# Editing a nanobody against a Methanococcus maripaludis protein

Our target is the dinitrogenase iron-molybdenum cofactor biosynthesis domain-containing protein from Methanococcus maripaludis.

Here is its sequence: MKIAVPVFENKICEHFGKTALFLIFELDENYQVVNILRVQNTPCDGNGGGSPAEKLLLENPDVIIYNTMGEKRIETLKDRVKLYHTKTQDIKSALKECIDDTLKTNNK

And here is our starting nanobody, numbered sequentially along the chain: QLQLVESGGGLVQAGGSLRLSCTASGSTSMMGWFRQGPGKEREFVAVITWEVGYTYYVDSVKGRFTISRDNAKNTLYLQMNSLKSEDTAVYYCAAITPGESQWAYWGKGTRVTVSS

Folding the sequences together gives this model.
């Protein structure tokens, strides 16, 4: 299972569209982190780069965590990848919330 | 070609301490330590993002191991305290360079043996 987190400094990047860095947490069958990868992003307003979401999707994440995201971007992504909204900016707390949500969903 | 050179492995008694070092020959975006114990798959130990210094540890080493970096020396450290026999492994330094998403560069490893 791969969980992608938009990062700014040591926290979740508040606005998804401004994200320059994603960390991807790879989990085993027991939901333990067994690997961490990164995706460097080129800003959407810059020349020559794809959008943050397109480069990220090439890594085939199962879930993208976010604080805030524009409605157009949510509509673009929601059918391609699971989106997990979090109110926290703490990366470890957001991971735990996302894992707990996944376990609750899978028990249905 | 980025090269990673580990050092600091050795034999240590349980409850002891050891410090590993890894020097990179060029720029990195993220570095980490992995380990492979006898008869086991290679496992994640700790990572640090190079510029920001975000750290993440596997639960089994949290509170005992500390990952750190010296940006001026391009050197990664792993301080290992309160060592246990289950920490016996070959420890590998790994790096992700700018523009890469995967651990593309690996050291040859340094052996750590923890005796009872």

Every structure and binding outcome we discuss is computed rather than measured.

## Y54→N and Q102→M

Under Y54→N and Q102→M, predicted binding is severely impaired relative to the start, our baseline. Binder Y54 lies against target N10, L23 and I91, and binder Q102 against target L37. The variant cannot be placed reliably. Losing the aromatic ring may be responsible, but we cannot separate the edits.

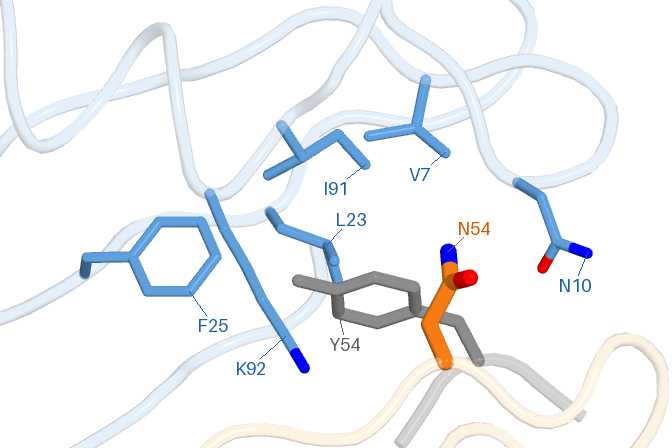
Here is Y54→N near target N10, L23 and I91, with the old side chain gray, the new one orange and target residues blue. Throughout, dashed lines are the polar contacts of just the one model drawn; the description keeps to bonds found in a majority of the models.

## Y54→R

When Y54→R is applied, binding is expected to weaken sharply. Again, no dependable pose emerges. Plausibly, a flexible, positive side chain suits neither the target's hydrophobic L23 and I91 nor its nearby K92. We keep the baseline.

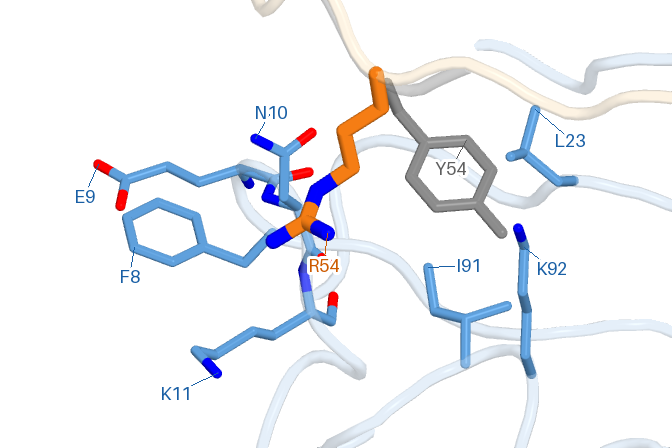
Y54→R is overlaid on the earlier pose, beside target N10, L23, I91 and K92.

## I96→A

Incorporating I96→A leaves predicted affinity about the same. Alanine loses isoleucine's contact with target R38, while binder E51 gains a salt bridge to that arginine, perhaps compensating. We retain isoleucine.

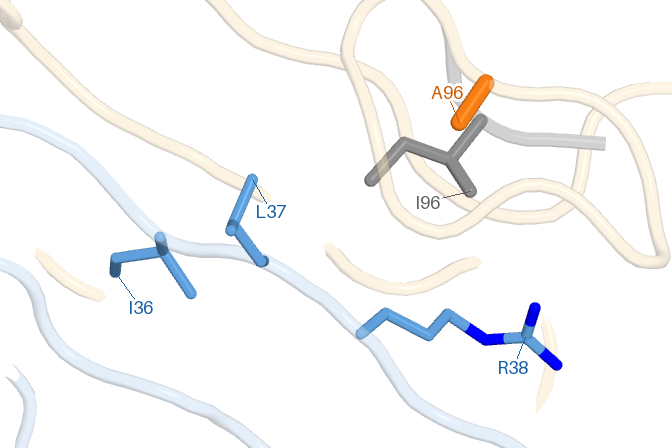
I96→A appears beside target I36, L37 and R38.

## P98→Q

As for P98→Q, modelled binding is essentially unaffected. Proline only grazes target R38, and glutamine finds no lasting partner, suggesting a peripheral position. The baseline stands.

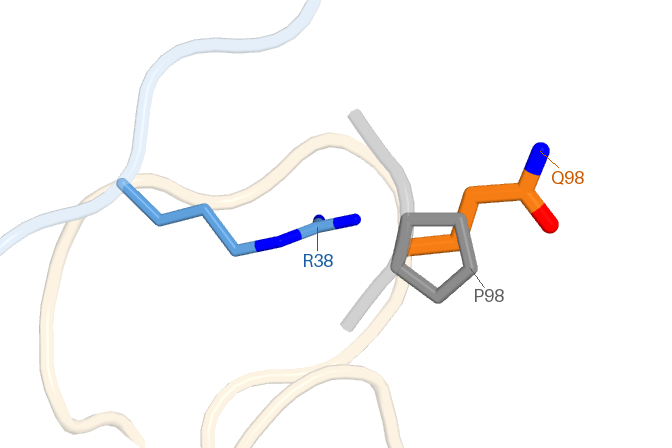
We see P98→Q with target R38.

## Y54→F

Following Y54→F, the target is predicted to be bound better than by the baseline. The ring keeps target N10, L23 and I91 and adds F25 and K92, although a backbone hydrogen bond to N10 goes. Binder Y56 also reaches target L95. Removing the hydroxyl probably lets the ring settle into this largely hydrophobic patch of strand and helix. We carry the edit forward.

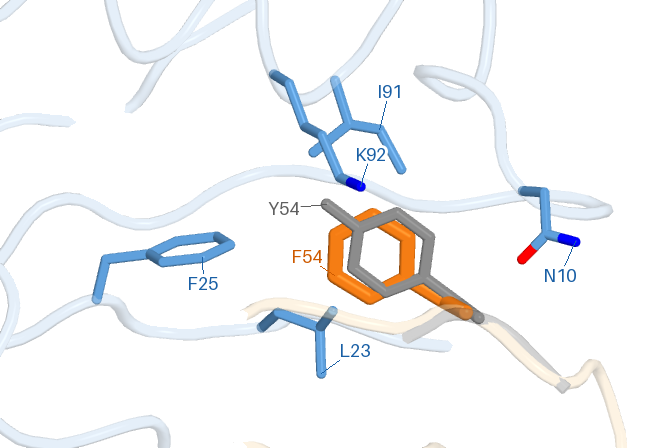
Y54→F sits among target N10, L23, F25, I91 and K92.

## V47→I, F54→Y and Y56→F

With V47→I, F54→Y and Y56→F, computed affinity falls steeply. Binder I47 scarcely reaches target I36, which valine rests against. The restored tyrosine gives up target F25 and K92, and binder F56 loses target V33 and L95. Packing thins at all three positions, so we cannot blame just one, and we keep none.

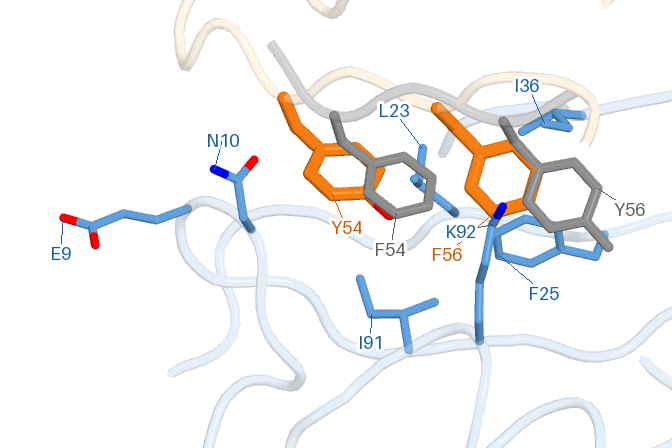
Y56→F and F54→Y face target L23, F25, I36, I91 and K92.

## S29→P, G53→R and Y56→G

Predicted binding under S29→P, G53→R and Y56→G is greatly impaired. Proline still meets target R38, and the new arginine merely brushes target N10. Glycine, however, abandons the tyrosine's whole patch: target F25, V33, I36, K92 and L95. That is the likeliest cause, though this step does not isolate it. We return to the baseline.

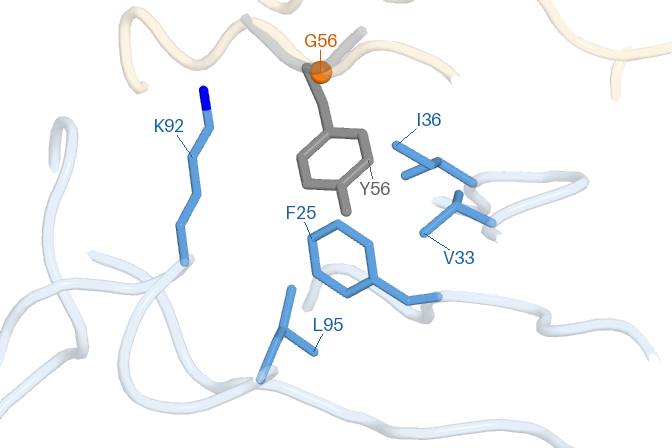
Y56→G is shown with target F25, V33, I36, K92 and L95.

## M30→W and Q102→W

When we apply M30→W and Q102→W, modelled binding weakens. Binder W30 adds target L23 to methionine's partners, I36, L37 and R38. But binder W102 hardly meets target L37, and binder S29 slips off target R38. Extra bulk may unsettle the fit despite new contacts, and we drop both edits.

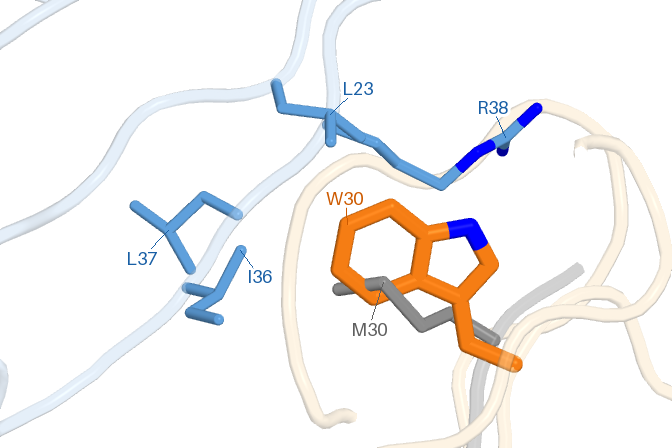
M30→W lies beside target L23, I36, L37 and R38.

## M30→F and W103→Y

Incorporating M30→F and W103→Y is predicted to reduce affinity. Phenylalanine trades target L37 for L23. Tyrosine keeps tryptophan's hydrogen bond to the target I36 backbone and touches L37, but loses the bond to N35. A ring at binder position 30 again accompanies a loss, though either edit could be responsible. Neither stays.

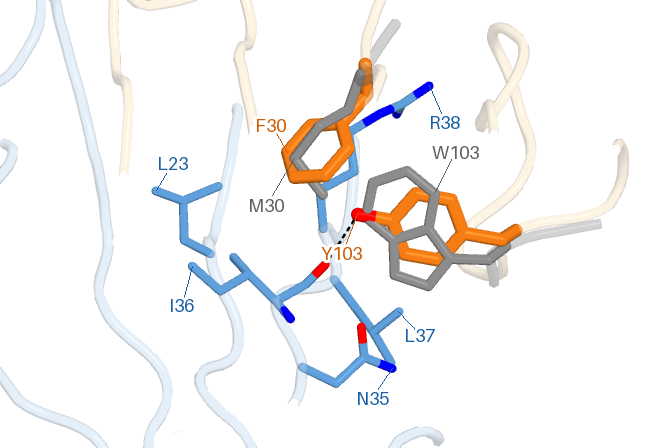
M30→F and W103→Y appear with target L23 and N35 through R38.

## T49→L, V52→A and F54→P

Turning to T49→L, V52→A and F54→P, computed binding suffers badly. Leucine gains target L23, but alanine releases target E9 and N10, and proline retains only N10 from the ring's partners. Uncovering the hydrophobic patch probably hurts, and proline may also distort the binder loop. We discard this step.

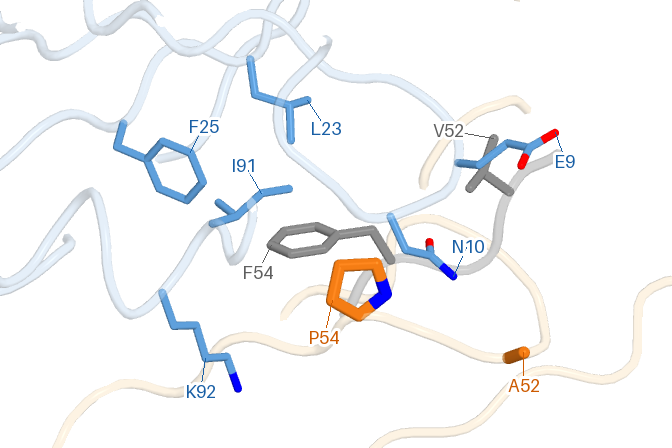
F54→P and V52→A are drawn with target E9, N10, L23, F25 and I91.

## G53→Y and Y56→W

Following G53→Y and Y56→W, we expect binding about as good as the baseline's. Binder Y53 only skims target N10, while binder W56 covers the same target residues as tyrosine. Position 56 therefore seems to accept another large aromatic. The baseline stays.

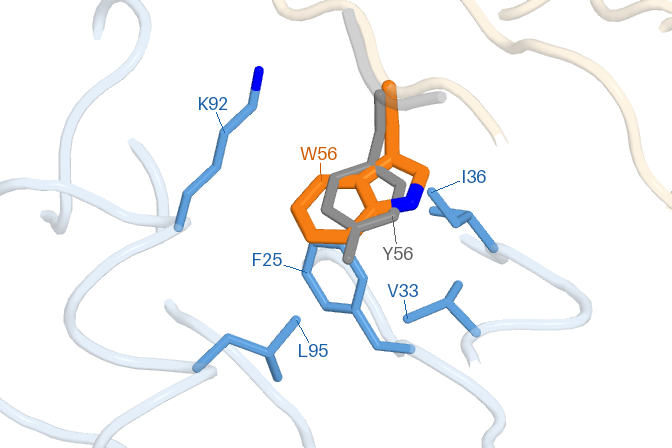
Y56→W faces target F25, V33, I36, K92 and L95.

## T55→I and S101→T

With T55→I and S101→T, predicted affinity rises. Binder position 55 keeps its backbone hydrogen bond to target K92. Binder T101 preserves serine's bond to the target R38 backbone and now also nestles against R38 and E59, plausibly through its extra methyl group.

Elsewhere, binder E51 meets target L21 and forms a salt bridge with R38, while binder V52 moves from target E9 to V7. We cannot divide the credit, and both edits enter the baseline.

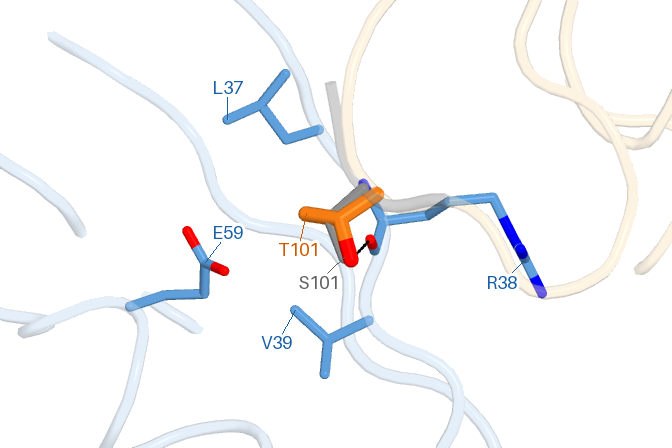
S101→T sits near target L37, R38, V39 and E59.

## S29→D, I96→Y and T101→D

Under S29→D, I96→Y and T101→D, modelled binding is impaired. Binder D29 forms a salt bridge with target R38, and the tyrosine adds target L37. But binder D101 loses threonine's hydrogen bond and brings negative charge close to target E59. Repulsion may outweigh the gains, and binder F54 and I55 also let go of target K92. We keep the baseline.

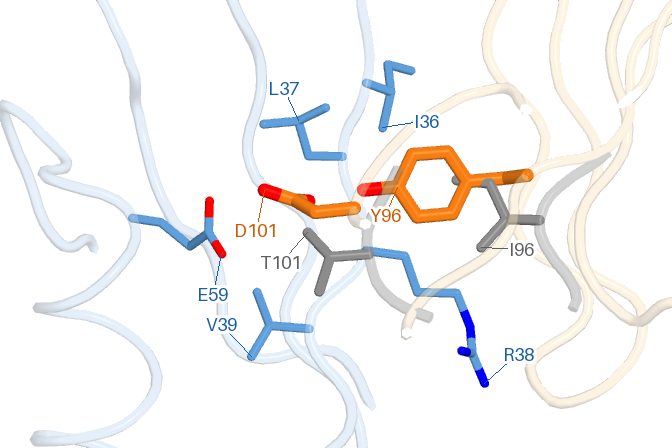
T101→D and I96→Y appear with target L37, R38 and E59.

## V47→T

When V47→T is applied, predicted binding persists nearly unchanged. Threonine has much the same branched shape as valine and still rests on target I36, which probably explains the tolerance. Valine stays.

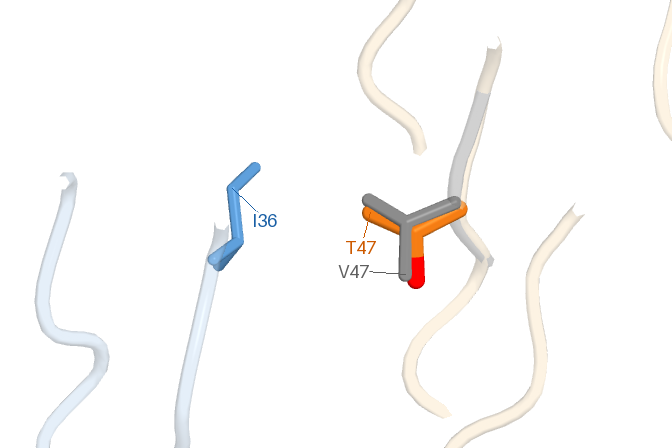
We see V47→T beside target I36.

## S29→F, M30→F and I96→L

Incorporating S29→F, M30→F and I96→L reduces computed affinity. All three positions still touch target R38, but binder F30 exchanges target I36 for L23, and binder V52 loses target V7. Flexible methionine may follow this strand better than a ring does, although we never see that edit alone. Nothing is carried forward.

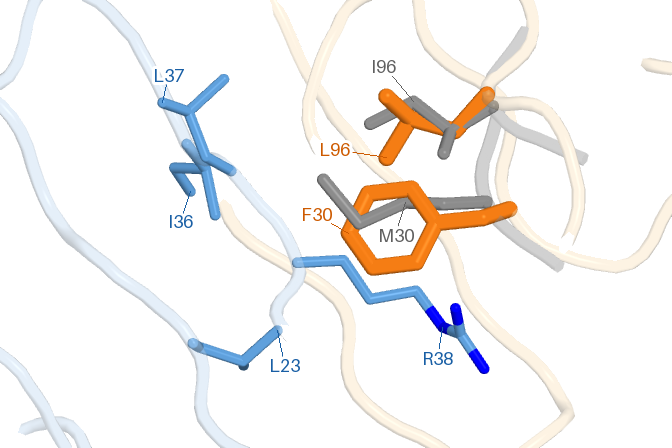
M30→F and I96→L are shown with target L23, I36, L37 and R38.

## E51→D, V52→I and W103→F

On E51→D, V52→I and W103→F, the prediction is that binding improves. The shorter acid keeps the salt bridge to target R38 but leaves L21. Isoleucine stays on target V7 without valine's backbone bond to N10, and phenylalanine loses the hydrogen bonds to target N35 and I36.

Those contacts do not explain the gain. Perhaps the binder reseats: its S29 and T101 gain hydrogen bonds with target R38, and its T49 meets target L23. All three edits join the baseline.

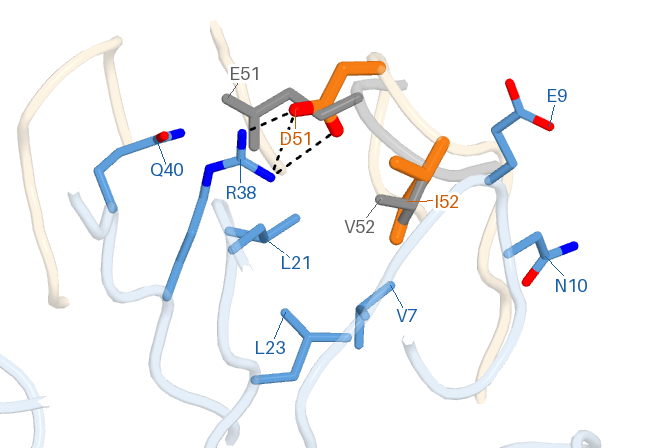
V52→I and E51→D lie near target V7, N10, L21 and R38.

## S29→A, P98→A and Q102→A

Following S29→A, P98→A and Q102→A, predicted binding roughly matches the baseline's. Binder A29 touches target R38 without serine's hydrogen bond, binder A98 remains marginal, and binder A102 largely withdraws from target L37. The lost contacts appear dispensable, but we keep the baseline.

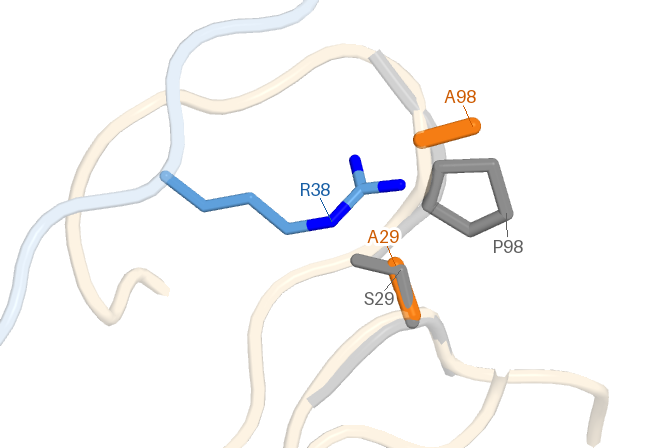
S29→A and P98→A are drawn with target R38.

## T49→I and P98→A

With T49→I and P98→A, modelled affinity stays about where it was. Isoleucine meets target L23 as threonine does, and alanine, like proline, has no stable partner. Binder I52 gains contacts with target E9 and N10, possibly offsetting lost hydrogen bonds to target R38. We adopt neither edit.

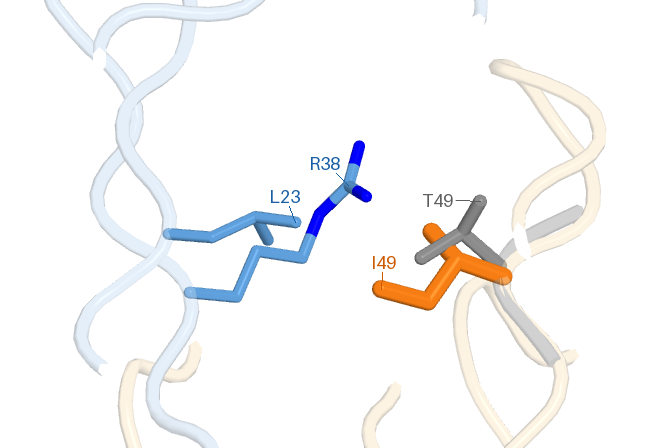
T49→I appears with target L23 and R38.

## Y54→F, T55→I, S101→T, E51→D, V52→I and W103→F together

Our best design carries these six edits and is predicted to bind far better than the start, with a confidently modelled interface.

Here is its sequence: QLQLVESGGGLVQAGGSLRLSCTASGSTSMMGWFRQGPGKEREFVAVITWDIGFIYYVDSVKGRFTISRDNAKNTLYLQMNSLKSEDTAVYYCAAITPGETQFAYWGKGTRVTVSS

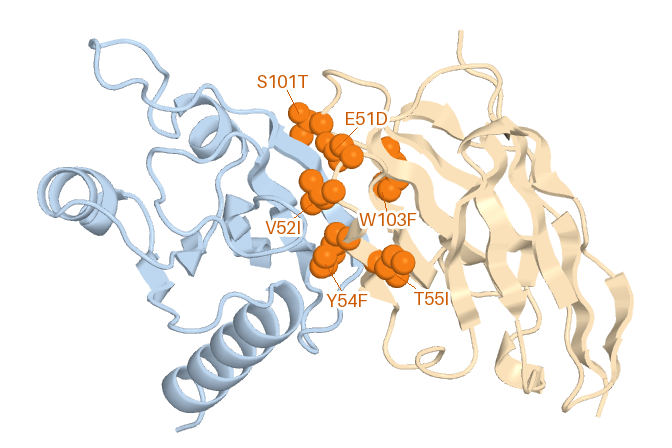
The whole final complex shows the target pale blue, the binder pale orange and the edited side chains as orange spheres.

So what does this target want? Above all, the predictions favor aromatics at binder positions 54 and 56, covering target L23, F25, V33, I36, I91 and L95. Phenylalanine is preferred at 54, while tyrosine or apparently tryptophan serves at 56. Binder F44 and a compact valine or threonine at 47 extend the packing around target I36.

Around target R38, the favored design has an acid at binder position 51, methionine at 30 and threonine at 101, though these preferences come from grouped edits. The salt bridge alone is insufficient, since it also appears in poorer variants. Binder position 98 is permissive, and the hydrogen bonds of binder W103 seem expendable.

The predictions argue against removing the ring at binder position 54 or 56 and, more tentatively, against a bulky aromatic at 30 or a negative charge at 101, beside target E59.